# Reshaping a minibinder at a strand of SpsF

A tyrosine, with its broad ring and hydrogen-bonding tip, sits midway along a short strand flanked by helices. This site belongs to our target, spore coat polysaccharide biosynthesis protein SpsF, a cytidylyltransferase family member from Bacteroidia.

The target sequence, possibly one domain of the protein: MIIPFWGEIGIFELILGRLKNAKLGVPIVLATTVNPSDDVLEEIANRHYVKVYRGSMDNVLDRFIKAAEIFGFDKIIRICADNPFLDMDALDYQITEFKNTDVDYWCYSLEDNTPTIKTHYGFWAEGIKLSTLKRIAKMTEEKLFQEHVTNFIYTYQEHFELHFEHIPKWIENEDFLRLTVDTDRDFQTAKLIYSELYSNNTSITVEKILAYIKSNHLLIDEMKNQINSNKK

The starting 81-residue minibinder: MTYTFFFRNARELNLLFRHLGLSFEDPRLIITIYQEPAPDGRGTWLRVRIRHPRFDRLTRRDYRFMRRNFGNRFYRVPRRR

The two are predicted to dock like this:
Amino acid sequence: MIIPFWGEIGIFELILGRLKNAKLGVPIVLATTVNPSDDVLEEIANRHYVKVYRGSMDNVLDRFIKAAEIFGFDKIIRICADNPFLDMDALDYQITEFKNTDVDYWCYSLEDNTPTIKTHYGFWAEGIKLSTLKRIAKMTEEKLFQEHVTNFIYTYQEHFELHFEHIPKWIENEDFLRLTVDTDRDFQTAKLIYSELYSNNTSITVEKILAYIKSNHLLIDEMKNQINSNKK
Amino acid sequence: MTYTFFFRNARELNLLFRHLGLSFEDPRLIITIYQEPAPDGRGTWLRVRIRHPRFDRLTRRDYRFMRRNFGNRFYRVPRRR
């Protein structure tokens, strides 16, 4: 996430800047590992006055619990560094609603209640309570769930209070959309789109992004190819 | 000025914050907290690298407080230039 994406800025630093500029009214924390390869993430976060916690290499669940405990958070919104097109308006709404709703887990979802974080769209985050993370830690010692905390919640939904905020059908219906960055080709596609839309305007909406992509057959074909090549 | 502290637990970090009047909500605070093995290999400590204007005006009283509560478990990080 440090490879130059927009000018000299990598995706991670770009997302941090967007989060700070959105003025969401909540603290931003980098929770990363003690691996020296992550030193660059700390350096970037420090330049942006973002608090940093560095912990377990392998146990993501423990890392989130410890960070939230130390910094005094009872609720967490998790943002993936591979989503350069994160929808800041949707994030602001999610923060407000999650603050005011007593649920274990708050996610944007497809109509069938598939959480969008499990999809390839790349616009949305997920919310979870600290108490829920701690409860999961007591319920399982499996490495898979320690690395992919959201998977435990989906597997054992009956143990949790879940909020599913359905995304608009007009977005869901565009199932060719792939804006999350998992591969080298995803990176090049995202870089192109970002340079075309954001070079002279910071007021870019999901509607504008979708309109641009729909006007470009090559982008649609590339996204479809990447979805088919990276199924599961 | 940047300082590094080695705390046995979060209570020691909170003790420092109370004495200096610091808050995690302060927009001027730059802080990294590392989970680190305890020196005896049993358990974990917190290594904390911290920078905030308050550390530019530490008094003799502040140093006595820090030494009393943390001993030699802190140091000022040298500037490279």
């Amino acid at each position: 996430m440090i490879i130059p994406f927009w000018g000299e800025i990598g995706i991670f630093e770009l997302i941090l800047g967007r989060l700070k500029n959105a003025k969401l009214g909540v603290p931003i924390v980098l929770a990363t590992t003690v691996n020296p390869s992550d030193d660059v993430l700390e350096e970037i976060a420090n330049r942006h006055y973002v608090k940093v916690y560095r912990g377990s290499m392998d146990n993501v669940l423990d890392r989130f619990i410890k960070a939230a405990e130390i910094f005094g958070f009872d609720k967490i919104i998790r943002i993936c560094a591979d989503n350069p097109f994160l929808d800041m308006d949707a994030l602001d709404y999610q923060i407000t609603e999650f603050k005011n709703t007593d649920v274990d887990y708050w996610c944007y979802s497809l109509e069938d209640n598939t959480p969008t974080i499990k999809t390839h769209y790349g616009f949305w985050a997920e919310g979870i309570k600290l108490s829920t993370l701690k409860r999961i830690a007591k319920m399982t010692e499996e490495k898979l769930f320690q690395e992919h905390v959201t998977n435990f919640i989906y597997t054992y939904q009956e143990h949790f209070e879940l909020h599913f905020e359905h995304i608009p059908k007009w977005i869901e219906n565009e199932d060719f959309l792939r804006l999350t960055v998992d591969t080298d080709r995803d990176f090049q596609t995202a870089k192109l789109i970002y340079s075309e839309l954001y070079s002279n305007n910071t007021s870019i909406t999901v509607e504008k992004i979708l309109a641009y992509i729909k006007s470009n057959h090559l982008l649609i074909d590339e996204m479809k190819n990447q979805i088919n090549s990276n199924k599961k | 000025m940047t300082y590094t502290f080695f705390f046995r637990n979060a209570r020691e970090l909170n003790l420092l914050f109370r004495h200096l009047g610091l808050s995690f909500e302060d927009p001027r605070l730059i802080i990294t907290i590392y989970q680190e093995p305890a020196p005896d290999g049993r358990g974990t400590w917190l290594r904390v690298r911290i920078r905030h204007p308050r550390f530019d005006r530490l008094t003799r009283r502040d140093y006595r407080f820090m030494r009393r509560n943390f001993g030699n478990r802190f140091y000022r990080v040298p500037r490279r230039r």

Every structure here, and every gain, loss or tie, is a computational estimate rather than a measurement.

The binder's second strand pairs with the target's through backbone hydrogen bonds, from binder I31 and I33 to target V52, and from binder I33 and Q35 to target R54. Each variant is built on the best design so far, the incumbent, and compared with it. Mutations always refer to the binder.

## 1. What does serine do at position 32?

T32S leaves predicted affinity about level. On the pairing strand, threonine hydrogen-bonds to target E42 and rests against V52 and R54. Serine, a methyl group smaller, gives up R54 but adds a hydrogen bond to target N46. The changes may offset each other, and the starting design remains the incumbent.

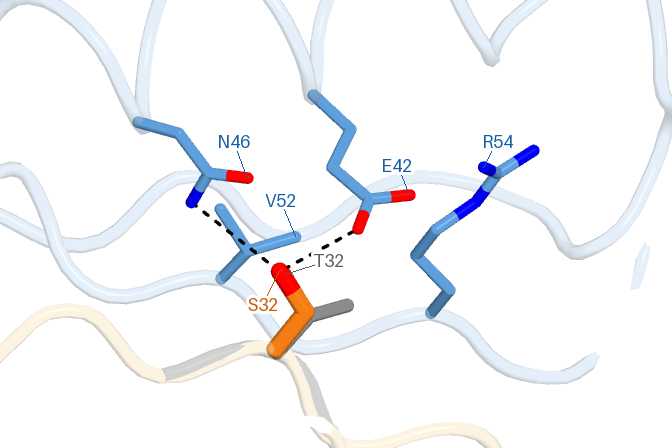
T32S beside target E42, N46, V52 and R54, with the old side chain gray, the new one orange and the target's residues blue. These views use one predicted model apiece and draw its polar contacts as dashes; the text follows the consensus of the predictions, so the two can differ.

## 2. What if the pairing strand gains polar side chains?

R28K+I30H+I31M+Q35D makes the modelled interaction much weaker. Loop position 28 still only grazes target Y49. Binder H30 trades packing on target N46 for a hydrogen bond to its backbone, and M31 reaches target F71. Binder D35 forms a salt bridge with target K66 but lies near the like-charged D62. Repulsion could contribute, though no mutation is isolated.

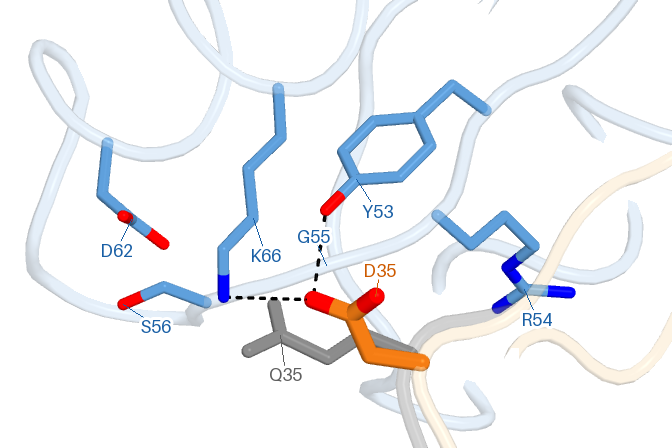
Q35D with target Y53, R54, D62 and K66.

## 3. Can the loop and strand change together?

With D26M+P27I+I30G+Q35Y, predicted affinity falls steeply, and no reliable binding pose emerges. Binder D26 and P27 had only skimmed the target, whereas I30 lay against target N46 and Y49, and Q35 hydrogen-bonded to Y53. Glycine removes a packing surface and tends to destabilize strands, one possible cause among several.

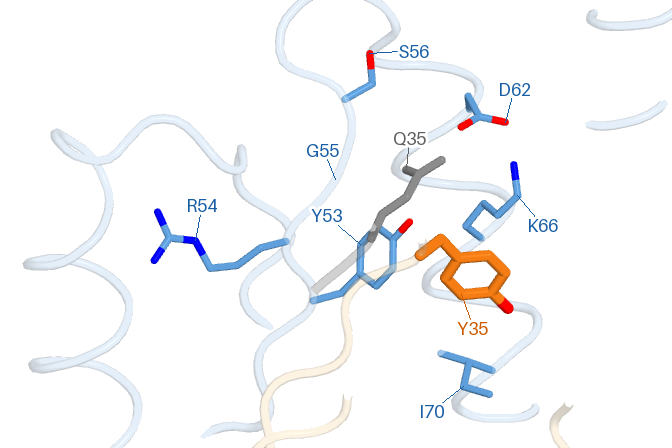
Q35Y with target Y53, R54, K66 and I70.

## 4. How does a larger ring fare at position 24?

The predicted effect of F24W is negative. In this binder loop, phenylalanine leans on target F71. Tryptophan keeps that contact, adds packing on target K51 and bonds to it through the backbone, while binder L29 loses its own bond to K51. The bulkier ring may shift the loop, but the contacts alone do not explain the decline.

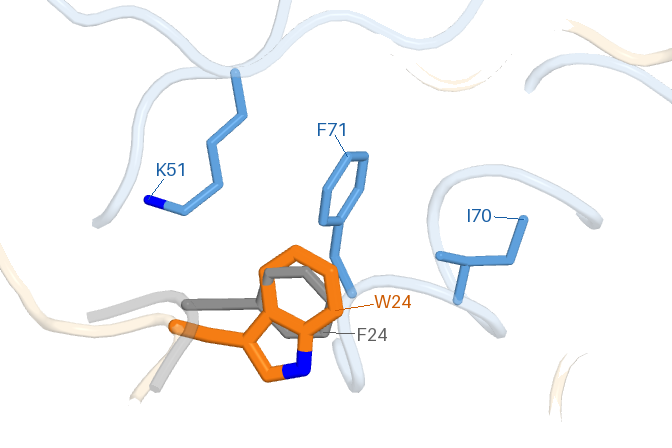
F24W next to target K51, I70 and F71.

## 5. What happens with phenylalanines along the strands?

I30T+I33F+Q35F+L46F is predicted to diminish binding sharply, leaving the binder's placement uncertain. In the incumbent, binder I33 nestles among target Y53, I70 and F71, with binder L46, on the third strand, also against I70. Added rings might crowd this patch, although the substitutions also alter the packing at position 30 and remove Q35's polar side chain.

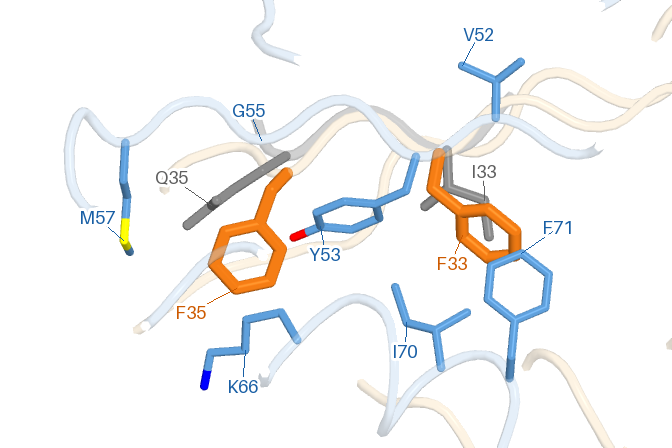
I33F+Q35F with target Y53, K66, I70 and F71.

## 6. Are the hydrophobic side chains interchangeable?

L13F+F24V+I30L+I31L produces essentially no change in predicted affinity. Binder F13, in the first helix, settles on target I70, which leucine had scarcely reached. Binder V24 still meets target F71, L30 keeps N46 and Y49, and L31 adds F71 to its K51 contact. These swaps seem tolerated as a set, but the incumbent stays.

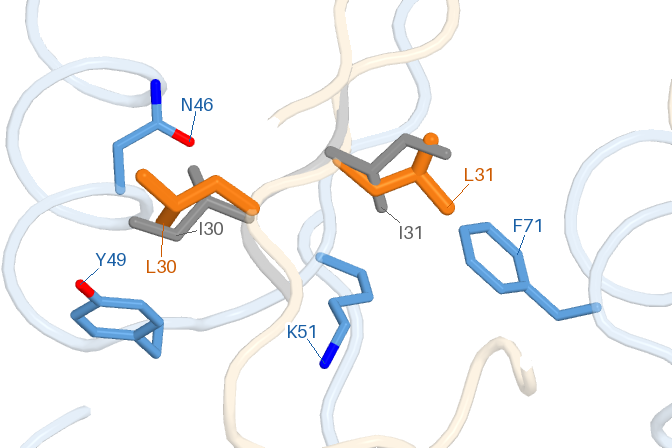
I30L+I31L beside target N46, Y49, K51 and F71.

## 7. Does the choice of positive residue matter at position 49?

R49K is predicted to boost binding. Arginine on the binder's third strand has no lasting contact with the target, while lysine forms a salt bridge with target E42. That charge pair is the likely benefit, though the contacts do not reveal why arginine misses it. This variant becomes the incumbent.

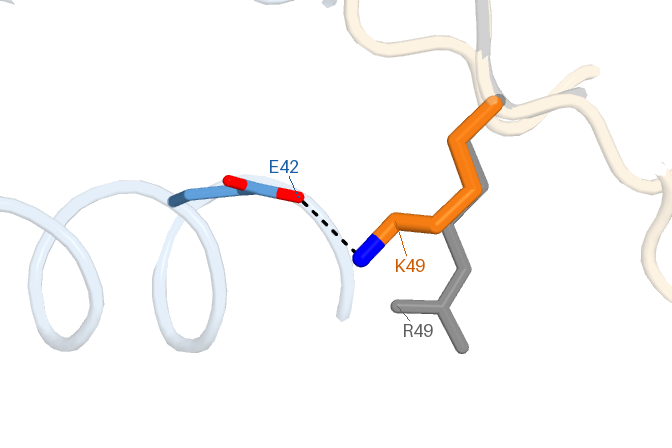
R49K and target E42.

## 8. What if the strand's polar groups are rearranged?

For F24P+T32L+Y34D+Q35L, the predicted effect is strongly negative, with no dependable pose. Binder T32 and Y34 both hydrogen-bonded to target E42. Leucine at 32 cannot do so, and aspartate at 34 could repel it. The variant also removes the F24 ring from target F71 and replaces Q35, which in this incumbent bonds to the backbone of target S56. Any of these might contribute.

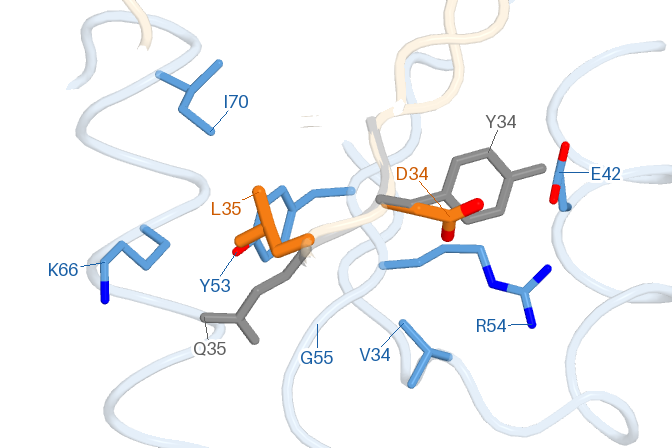
Y34D+Q35L laid onto the earlier design's pose, with target E42, Y53, R54 and G55.

## 9. What does tyrosine do in the first helix?

With N14Y, the modelled interaction gets stronger. Asparagine makes no steady target contact, but the longer tyrosine hydrogen-bonds to the backbone of target E69 and I70. Its reach plausibly gives the binder a foothold beyond the paired strands. Meanwhile, binder F24 takes over from L29 in packing on target K51. N14Y joins R49K in the incumbent.

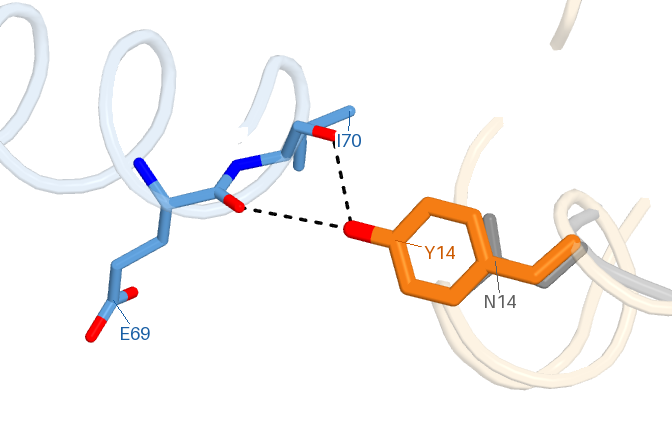
N14Y with target E69 and I70.

## 10. How do smaller side chains fare on the strands?

Predicted affinity rises with T32S+Y34V+Q35D+W45Q. Binder S32 hydrogen-bonds to target E42 and N46. Binder V34, a good strand former, stays against target R54 but loses tyrosine's bond to E42. Binder D35 leaves target G55 and S56 to pack against Y53 and hydrogen-bond with it. Position 45 has no steady target contact before or after.

All four mutations carry forward, and none can be credited alone. T32S by itself was neutral earlier, and Q35D appeared in the much poorer variant 2, so context may matter.

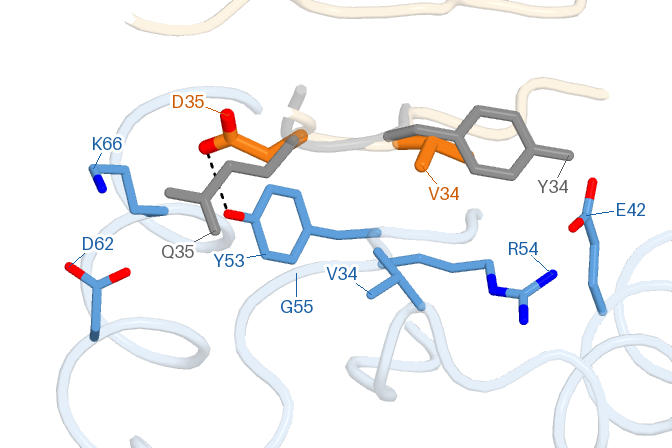
Y34V+Q35D with target E42, Y53, R54 and K66.

## 11. Does the charge at position 28 matter?

R28I has a roughly neutral predicted effect. Whether charged or hydrophobic, this loop residue only brushes target Y49, which suggests it contributes little to the interface. The incumbent keeps arginine.

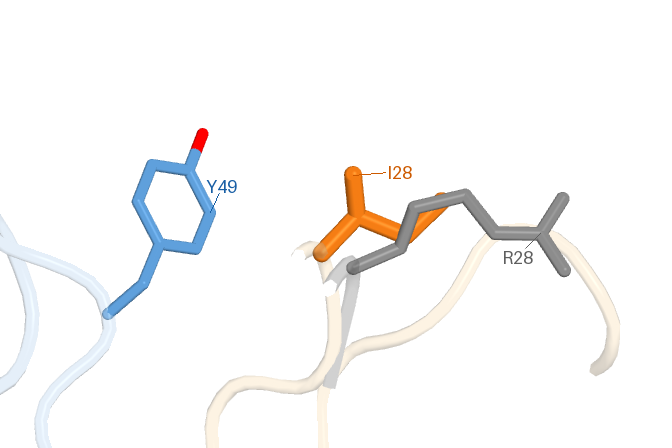
R28I near target Y49.

## 12. What if the helix changes along with the strand?

A10M+L13V+Y14D+I31M weakens the modelled interaction. Binder M10 gains packing on target I70, but V13 and D14 have no steady contact, so the bonds to the target's E69 and I70 backbone disappear. Binder M31 retains isoleucine's contacts, while I33 loses target Y53 and L46 loses I70. Giving up Y14 is a plausible cause, given variant 9, but is not isolated here.

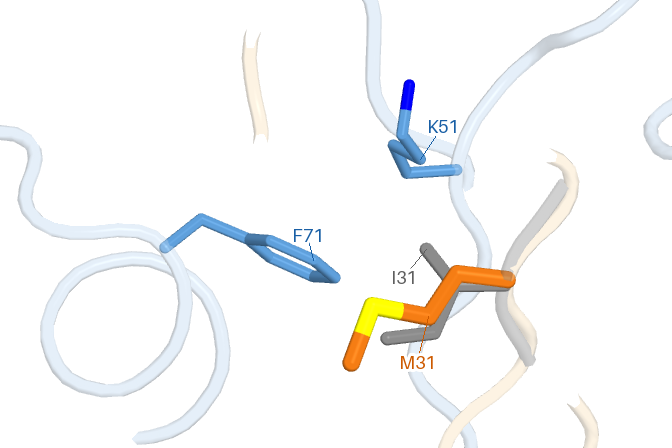
I31M beside target K51 and F71.

## 13. How do tyrosines fare at positions 31 and 49?

Predicted affinity falls a long way with P27L+L29A+I31Y+K49Y, and the model finds no convincing pose. Binder P27 and L29 were only marginally in touch with target Y49. Tyrosine at binder position 49 cannot replace the salt bridge to target E42, and a ring at 31 might disturb the strand pairing. Their separate effects are unknown.

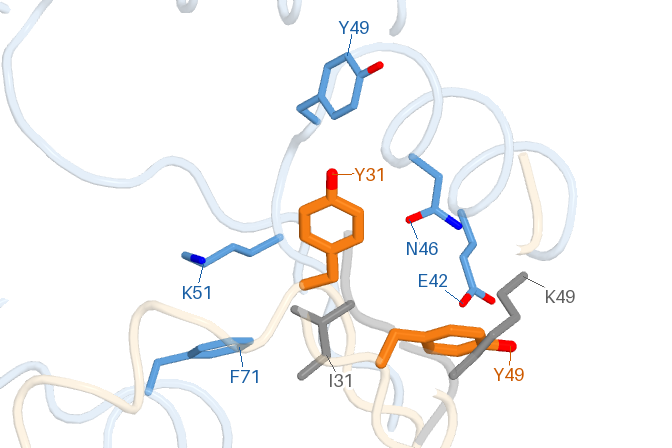
I31Y+K49Y with target E42, N46, Y49, K51 and F71.

## 14. Is there room for tryptophan at position 31?

I31W is predicted to diminish binding. Tryptophan keeps target K51, reaches F71 and makes a backbone hydrogen bond to N46, but isoleucine's backbone pairing with target V52 is gone. Binder K49 loses target E42 and I33 loses Y53, although binder E25 gains a salt bridge to K51. Leucine and methionine both preserved the pairing, so the large ring probably displaces the strand.

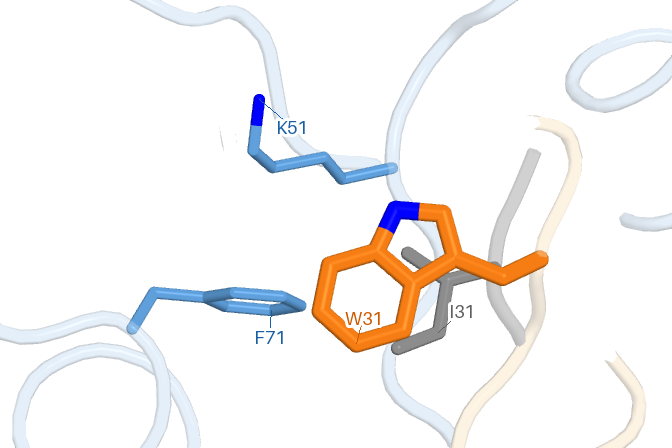
I31W with target K51 and F71.

## 15. What does valine do at position 30?

With I30V, the modelled interaction holds about steady. Valine lies against target N46 and Y49 just as isoleucine does. Together with the leucine in variant 6, this suggests some latitude among aliphatic side chains. The incumbent retains isoleucine.

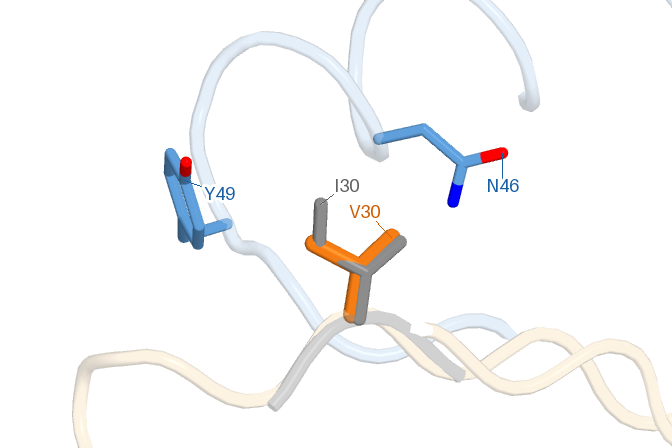
I30V beside target N46 and Y49.

## 16. Can histidine stand in for serine at position 32?

S32H has a large negative predicted effect. Histidine still hydrogen-bonds to target E42, but only packs against N46, where serine also made a hydrogen bond. Binder I30 loses its N46 contact, and binder K49 its salt bridge to E42. Since threonine did about as well as serine without the N46 bond, bulk that disturbs the neighbours is the likelier explanation.

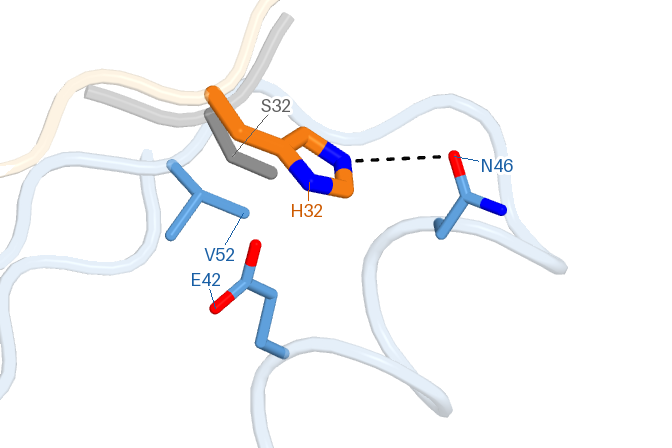
S32H with target E42, N46 and V52.

## What this target asks of a binder

The best design overall is variant 10, which carries N14Y+T32S+Y34V+Q35D+W45Q+R49K. Its predicted binding is far stronger than the starting design's, and its interface is modelled with confidence.

Its sequence: MTYTFFFRNARELYLLFRHLGLSFEDPRLIISIVDEPAPDGRGTQLRVKIRHPRFDRLTRRDYRFMRRNFGNRFYRVPRRR

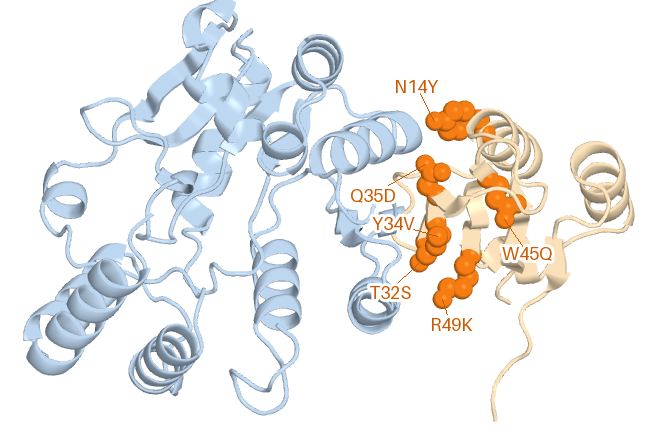
The whole final complex, with the target pale blue, the binder pale orange and side chains that differ from the start as orange spheres.

The predictions favor an intact strand pairing, with binder positions 31, 33 and 35 bonded to the backbone of target V52 and R54. Around it, they favor aliphatic side chains: position 30 against target N46 and Y49, 31 against K51, and 33 among Y53, I70 and F71. Binder F24 and L46 complete the hydrophobic cover over target F71 and I70.

Near target E42, the preferred arrangement is a small hydroxyl side chain at binder position 32 and lysine at 49. Tyrosine at binder position 14 is favored for reaching the backbone of target E69 and I70. Binder V34 on target R54 and D35 on Y53 are supported only as part of a group, while position 28 appears permissive.

The modelled results argue against tryptophan at 24 or 31 and histidine at 32. All still touch the target, yet each costs contacts elsewhere, so the predictions favor side chains compact enough to leave the strand pairing and the nearby salt bridge in place.